The target is a bacterial transketolase-like TK C-terminal-containing protein, or possibly one domain of it: EQKLANIARGGYILSDSDAEPELIFIATGSEVALAQETASQLRGKGRQVRVVSMPSTDVFEAQDAAYKQQVLPAQVTCRIAVEAG

The starting design is a 67-residue minibinder: DEENKRYEILDIEEKEVDGTIVIKIYFYDKKTKKEGFMTMTGPKDDPNFAKLLELLLEALEDIEEED

Co-folded model of the target and the binder:
């Protein structure tokens, strides 16, 4: 139920670090698996990594500012967008 | 030849846009037989960005094929 509500917002935190992330992956659809696997490797190397699922950029951008800041905080500037062909 | 690796890095492009470094990493997925890319962005003067890029490339190459 919470995952379905999160999907309806167009973008949401799929997996997160215990501390503030230093890197955020953004992926959708079939690319989520690669983002999760790469994030897992980075976490194994001691890095704090967030994975954001973004099924709809348009819907996400329409969300209120507090929600958008919660998911993609401006202070976390290192970001990776994953695009599988 | 790396028989266990799932992804092969094909090319890395770098450019700077208004103080942001944009790295585009092209890869080939040996399991799906398709190309893809990752786009990494971050501030140009942040040494942590360079370290994270190095670790990202290692992480991508550490992912193994599963039979």
């Amino acid at each position: 139920e919470q995952k379905l509500a999160n999907i309806a917002r167009g973008g949401y935190i799929l997996s997160d670090s215990d501390a503030e992330p230093e890197l955020i992956f953004i992926a959708t659809g079939s690319e989520v698996a690669l983002a999760q696997e790469t994030a897992s490797q980075l976490r194994g190397k001691g890095r704090q990594v967030r994975v954001v699922s973004m099924p709809s950029t348009d819907v996400f951008e329409a969300q209120d500012a507090a929600y958008k800041q919660q998911v993609l905080p401006a202070q976390v500037t290192c970001r990776i967008a994953v695009e599988a062909g | 030849d790396e028989e266990n690796k799932r992804y092969e890095i094909l090319d890395i492009e770098e450019k700077e846009v208004d103080g942001t470094i944009v790295i585009k990493i092209y890869f080939y997925d040996k399991k799906t037989k398709k190309e893809g890319f990752m786009t990494m962005t971050g501030p140009k003067d942040d040494p942590n960005f360079a370290k994270l890029l190095e670790l990202l490339l290692e992480a991508l190459e550490d992912i193994e094929e599963e039979d």

The binder's third strand pairs with the target's backbone from Arg79 to Gly85, while its helix covers hydrophobic target residues including Leu23, Phe25, Leu42 and Ile80. Nothing here is measured: structures and binding effects alike come from computation. Each round alters the parent sequence, the best design up to that point.

Binder Met38 nestles among target Leu34, Thr38, Ile80 and Val82, and binder Gly42 grazes target Thr77 and Cys78. Is Met38→Thr with Gly42→Ser a help, a hindrance or neither for predicted binding?

A hindrance. The threonine hydrogen-bonds to the backbone of target Ala81, while the serine adds nothing. Losing methionine's hydrophobic contacts probably outweighs the new bond.

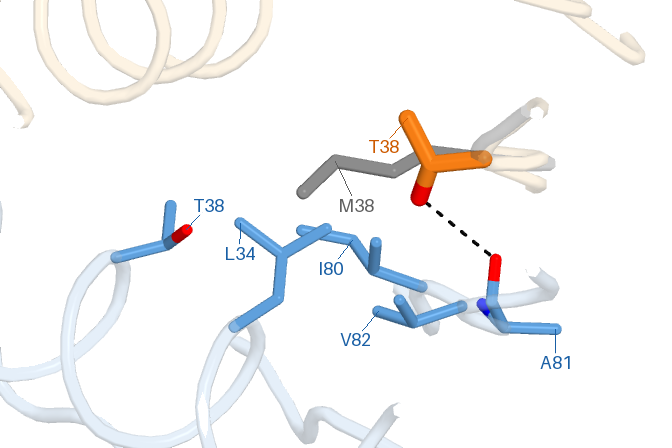
Met38→Thr near target Leu34, Ile80 and Val82, with the old side chain gray, the new one orange and target residues blue. These views use one predicted model apiece and draw its polar contacts as dashes; the text counts only contacts that most of the models share.

Binder Glu35 pairs with the backbone of target Gly85, and Leu52, in the binder's helix, touches target Glu22, Leu23 and Cys78. Would Glu35→Arg with Leu52→Arg lose grip?

No, its predicted grip tightens, and this becomes the parent sequence. Arg35 keeps the backbone bond, while Arg52 still touches target Leu23 and Cys78 and forms a salt bridge with Glu22. Arginine's long stem and charged tip plausibly suit this hydrophobic edge beside an acid, though neither substitution is tested alone.

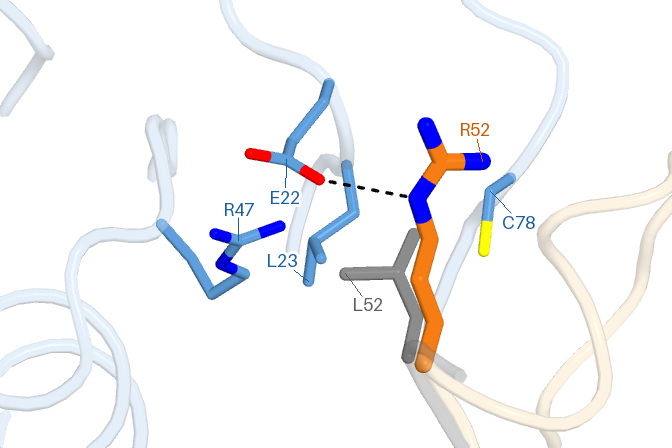
Leu52→Arg beside target Glu22, Leu23 and Cys78.

Binder Phe37 lies over target Glu83, Ala84 and Gly85, Arg52 bridges to target Glu22, and Ile63 meets target Glu37 and Thr38. Could you say whether Phe37→Leu, Arg52→Pro and Ile63→Val together are favourable?

No, they are predicted to be strongly unfavourable. Leu37 retains only its backbone bond, Pro52 only target Leu23, and Val63 only target Glu37. Proline may also disturb the helix.

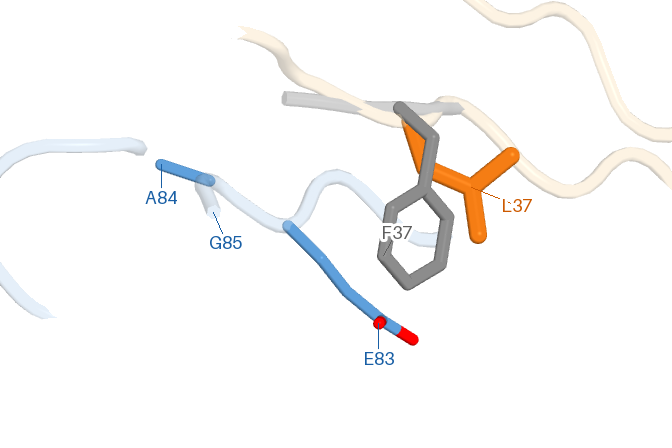
Phe37→Leu beside target Glu83, Ala84 and Gly85.

Binder Glu8 has no lasting target contact, whereas Asp62 forms a salt bridge with target Lys45. Up, down or flat: where do Glu8→Gln and Asp62→Asn take modelled binding?

Flat, so the parent sequence stays. Gln8 remains unengaged and Asn62 merely brushes target Gln41, suggesting that the bridge is dispensable.

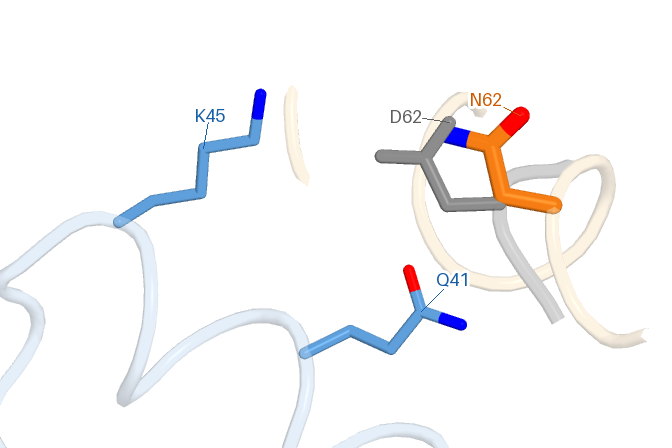
Asp62→Asn near target Gln41 and Lys45.

Binder Ile23 makes no regular contact, while Arg35 and Phe37 pair with target Gly85 and Glu83. Does binding survive Ile23→Val, Arg35→Thr and Phe37→Arg intact?

Yes, it is predicted to stay about level. Both backbone bonds persist, and Arg37 forms a salt bridge with target Glu83, perhaps offsetting the lost ring contacts.

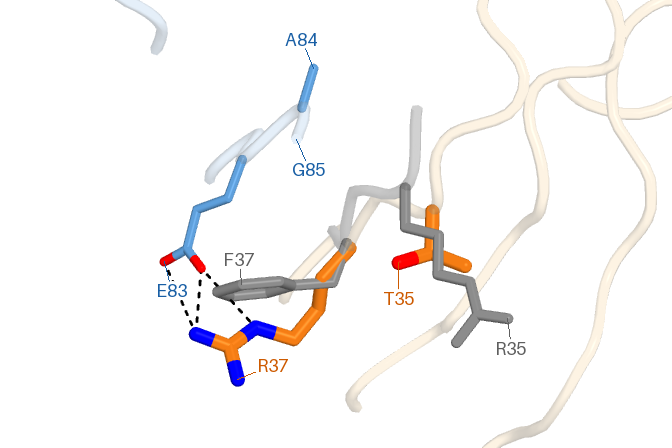
Phe37→Arg and Arg35→Thr along target Glu83 to Gly85.

Binder Phe37 covers target Glu83 to Gly85, and Glu65 has no stable partner. What is your verdict on Phe37→Lys with Glu65→Leu: help, hindrance or neither?

Neither, really, in the prediction. Leu65 finds no partner, and Lys37 bridges to target Glu83, apparently another even trade of packing for charge pairing.

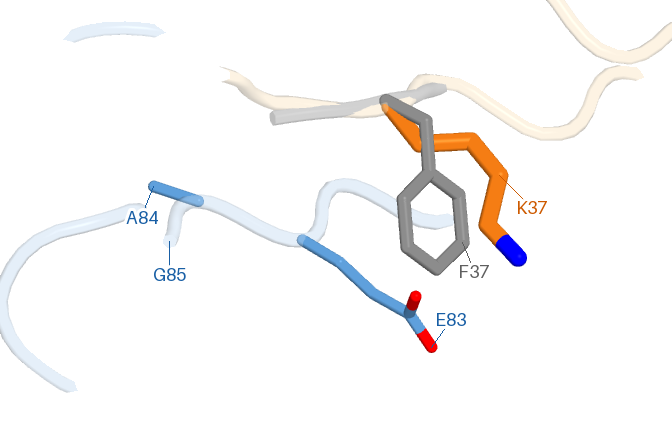
Phe37→Lys beside target Glu83, Ala84 and Gly85.

Binder Gly36 skims target Glu83 to Gly85, and Ile63 rests against target Glu37 and Thr38. Would Gly36→Asn with Ile63→Gln loosen the grip?

No, the computed grip is about the same. Asn36 hydrogen-bonds to target Glu31 and the Glu83 backbone, and Gln63 to target Thr38. Such bonds may only repay the cost of taking polar groups out of water.

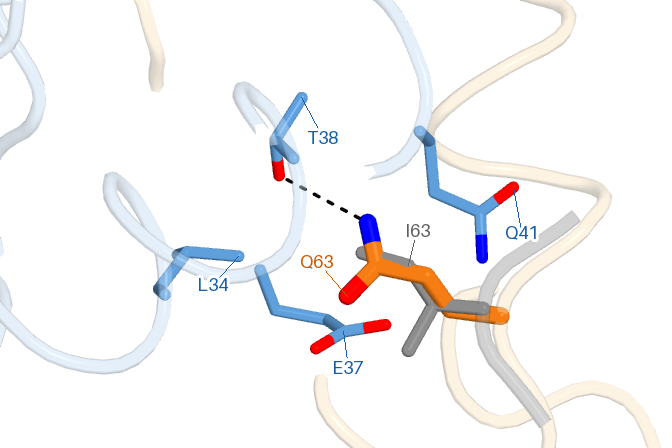
Ile63→Gln near target Glu37, Thr38 and Gln41.

In the binder's helix, Ala59 sits against target Gln41 and Leu42, and Leu60 just reaches target Leu34 and Thr38. Is Ala59→Glu with Leu60→Met favourable?

No, it is unfavourable for predicted binding. Glu59 bridges to target Lys45 and Met60 meets target Leu34, but binder Met38 loses target Thr38, and Arg52 loses target Leu23 and Cys78. Added bulk may be displacing the helix.

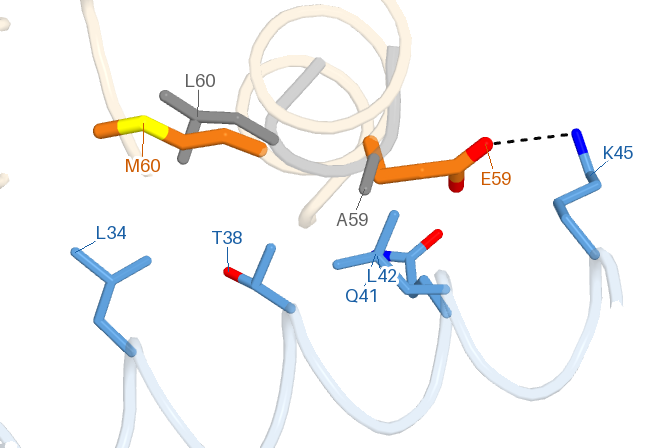
Ala59→Glu and Leu60→Met near target Leu34, Leu42 and Lys45.

Binder Thr39 pairs with target Ala81, while Ala59 and Leu60 face the target's helix. Do Thr39→Val, Ala59→Leu and Leu60→Tyr send predicted binding up, down or flat?

Down, sharply. Val39 keeps the pairing, Leu59 adds target Lys45 and Tyr60 leans on target Leu34, but binder Met38 loses target Leu34 and Thr38. Again, crowding seems to cost existing contacts.

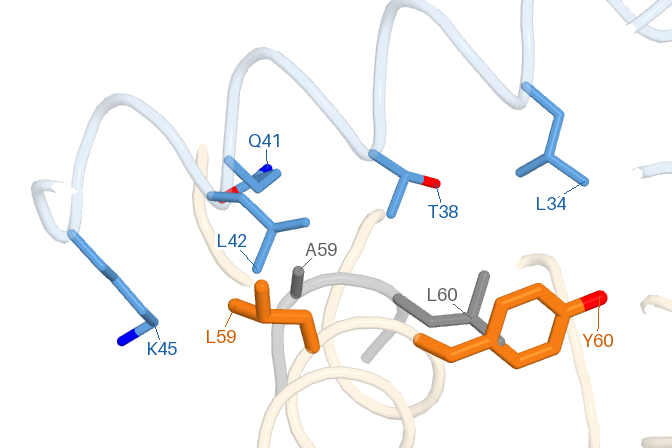
Ala59→Leu and Leu60→Tyr near target Leu34, Thr38 and Lys45.

Binder Gly36 lightly contacts the target's final residues, and Arg52 engages target Glu22, Leu23 and Cys78. Does binding survive Gly36→Tyr with Arg52→Ser?

Yes, roughly intact by prediction. Ser52 gives up the salt bridge, while Tyr36 settles against target Glu31, Leu34 and Ala84, and binder Arg6 bridges to target Glu37. Gains and losses may cancel.

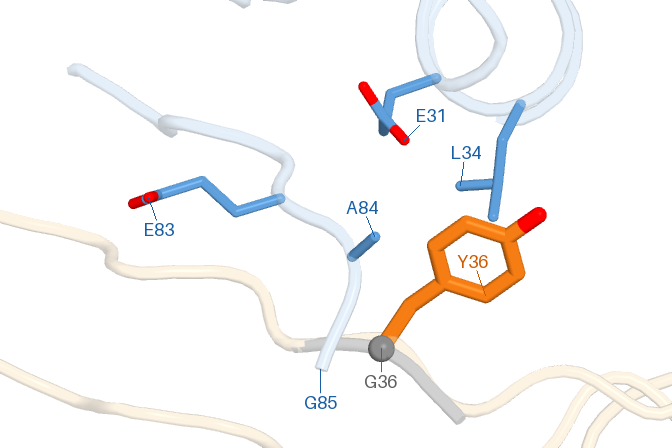
Gly36→Tyr among target Glu31, Leu34 and Ala84.

Binder Phe37 covers the target's final residues, Met38 spans its helix and strand, and Arg52 bridges to its Glu22. Do Phe37→Leu, Met38→Leu and Arg52→Gly help, hinder or do neither?

They greatly hinder predicted binding. Leu38 keeps target Ile80 and Val82 but misses the target's helix, Leu37 keeps only its backbone bond, and Gly52 scarcely reaches target Leu23. These losses probably add up, and glycine may loosen the binder's helix.

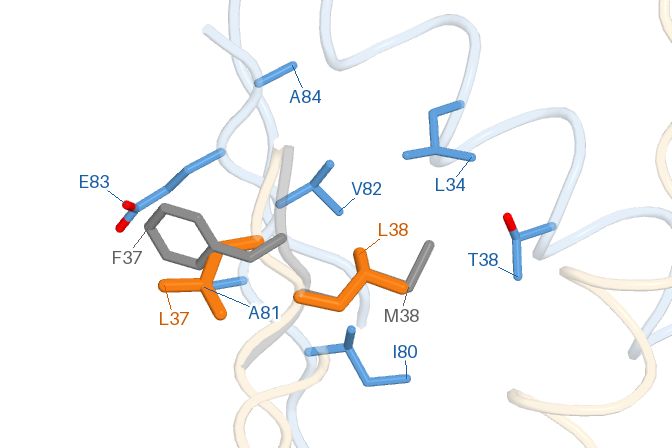
Met38→Leu and Phe37→Leu near target Leu34, Ile80, Val82 and Glu83.

Binder Leu56 presses against target Phe25 and Ile80, and Asp62 pairs with target Lys45. Would Leu56→Arg with Asp62→Tyr lose grip?

Yes, its predicted grip loosens drastically. The modelled placement is too uncertain to assign new contacts. Burying a charge in a hydrophobic patch is a likely cause, although the tyrosine may contribute.

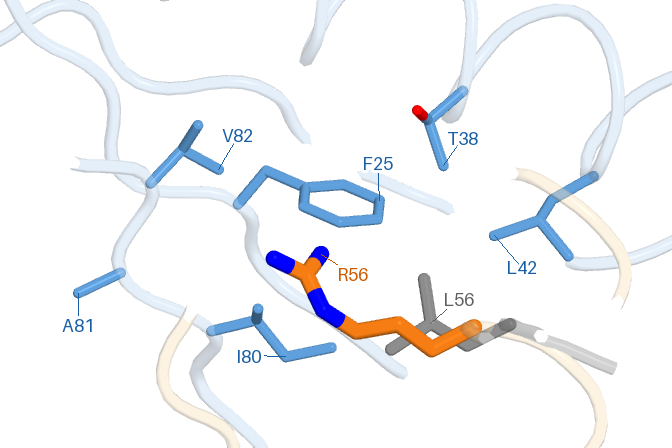
Leu56→Arg near target Phe25, Leu42 and Ile80.

Binder Phe27, Phe37 and Asp62 contact target Leu34, Glu83 to Gly85, and Lys45, respectively. Are Phe27→Tyr, Phe37→Arg and Asp62→Asn favourable together?

They are predicted to be neutral. Tyr27 adds a hydrogen bond to target Glu31, Arg37 bridges to target Glu83, and Asn62 releases target Lys45. New polar contacts again seem only to balance the losses.

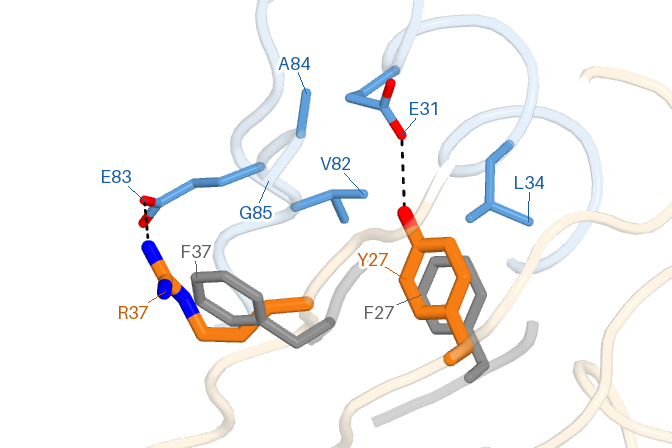
Phe37→Arg and Phe27→Tyr near target Glu31, Leu34 and Glu83.

Binder Asp1 has no consistent contact, Phe37 lies along target Glu83 to Gly85, and Asp62 bridges to target Lys45. Up, down or flat: how do Asp1→Ser, Phe37→Ile and Asp62→Asn affect computed binding?

Up, and all three enter the parent sequence. Ile37 keeps the backbone bond and touches target Gly85, Asn62 grazes target Gln41, and Ser1 stays free. The contacts do not explain the gain. Isoleucine's preference for strands might help, but its effect is not isolated.

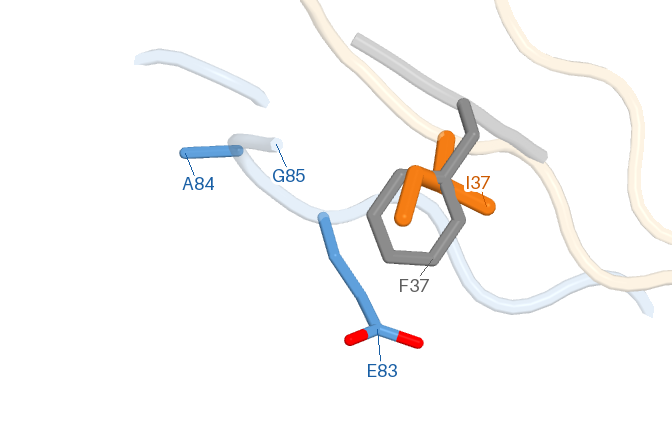
Phe37→Ile beside target Glu83, Ala84 and Gly85.

Binder Arg52 now engages target Glu22 and Leu23, and Ile63 touches target Glu37. Does binding survive Arg52→Trp with Ile63→Ala intact?

No, it is predicted to weaken. Trp52 spreads onto target Leu42, Arg47 and Cys78 but has no salt bridge, Ala63 loses target Glu37, and binder Lys51 comes close to target Arg47. Lost contacts and charge repulsion may outweigh the broader packing.

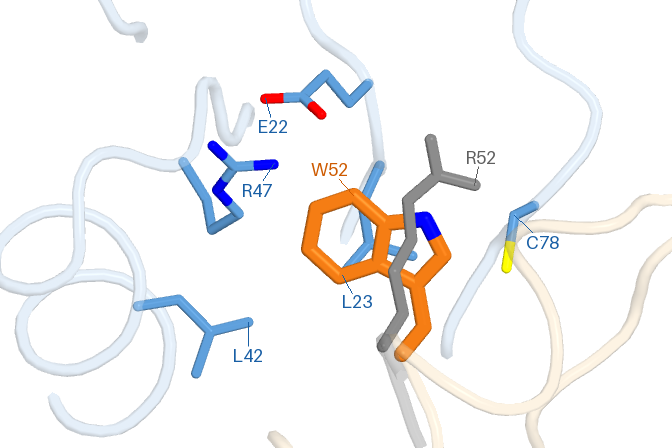
Arg52→Trp among target Glu22, Leu23, Leu42, Arg47 and Cys78.

Binder Arg35, Met40 and Leu55 contact target Gly85, Ile80 and Arg47, respectively. Are Arg35→Ser, Met40→Trp and Leu55→Lys a help, a hindrance or neither?

A large hindrance, as modelled. Ser35 keeps the backbone bond and Trp40 still meets target Ile80, but Lys55 only skims target Leu42 and Lys45. Tryptophan may be too bulky, and lysine may sit poorly near target Lys45 and Arg47.

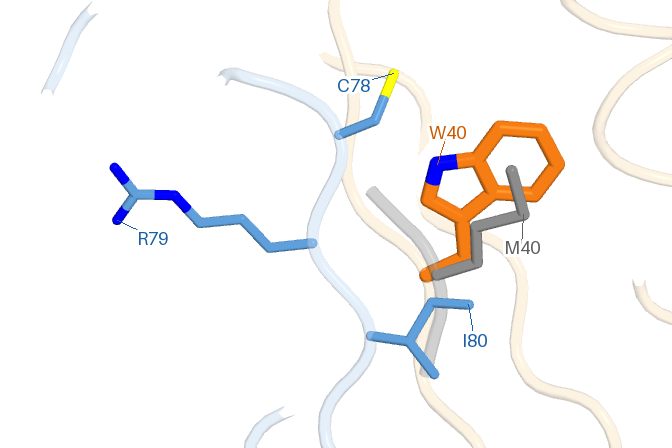
Met40→Trp beside target Cys78, Arg79 and Ile80.

The best design overall, with a confidently predicted interface, carries Asp1→Ser, Glu35→Arg, Phe37→Ile, Leu52→Arg and Asp62→Asn: SEENKRYEILDIEEKEVDGTIVIKIYFYDKKTKKRGIMTMTGPKDDPNFAKRLELLLEALENIEEED

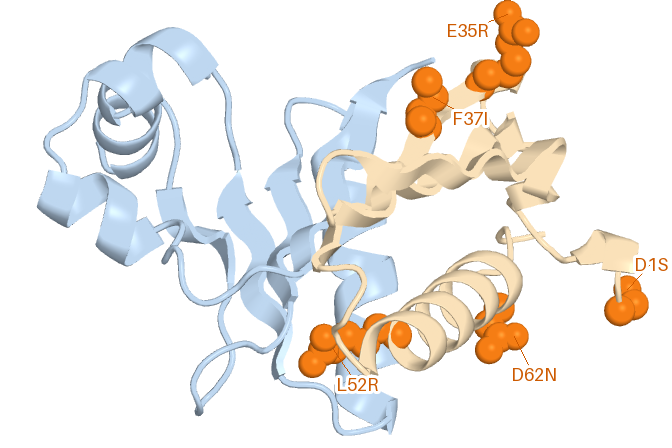
The final complex, with the target pale blue, the binder pale orange and substituted side chains as orange spheres.

The predictions favour a binder strand whose positions 35, 37, 39 and 41 pair with the target's backbone, with varied side chains tolerated at 35 and 37. Beside it, they favour hydrophobic binder residues: Met38 reaching both target helix and strand, Met40 and Leu56 over target Ile80, Leu55 at the rim and a small Ala59. Arginine at 52, facing target Glu22, and isoleucine at 37 each belong to an improving combination, while the salt bridge from 62 appears optional.

Since every round combines substitutions, the cautions are inferences: avoid shortening binder Met38, adding positive charge at 55 or 56, adding bulk at 40, 59 or 60, or placing leucine at 37 or proline, glycine or tryptophan at 52. Extra polar contacts bring little predicted benefit when hydrophobic packing is given up for them.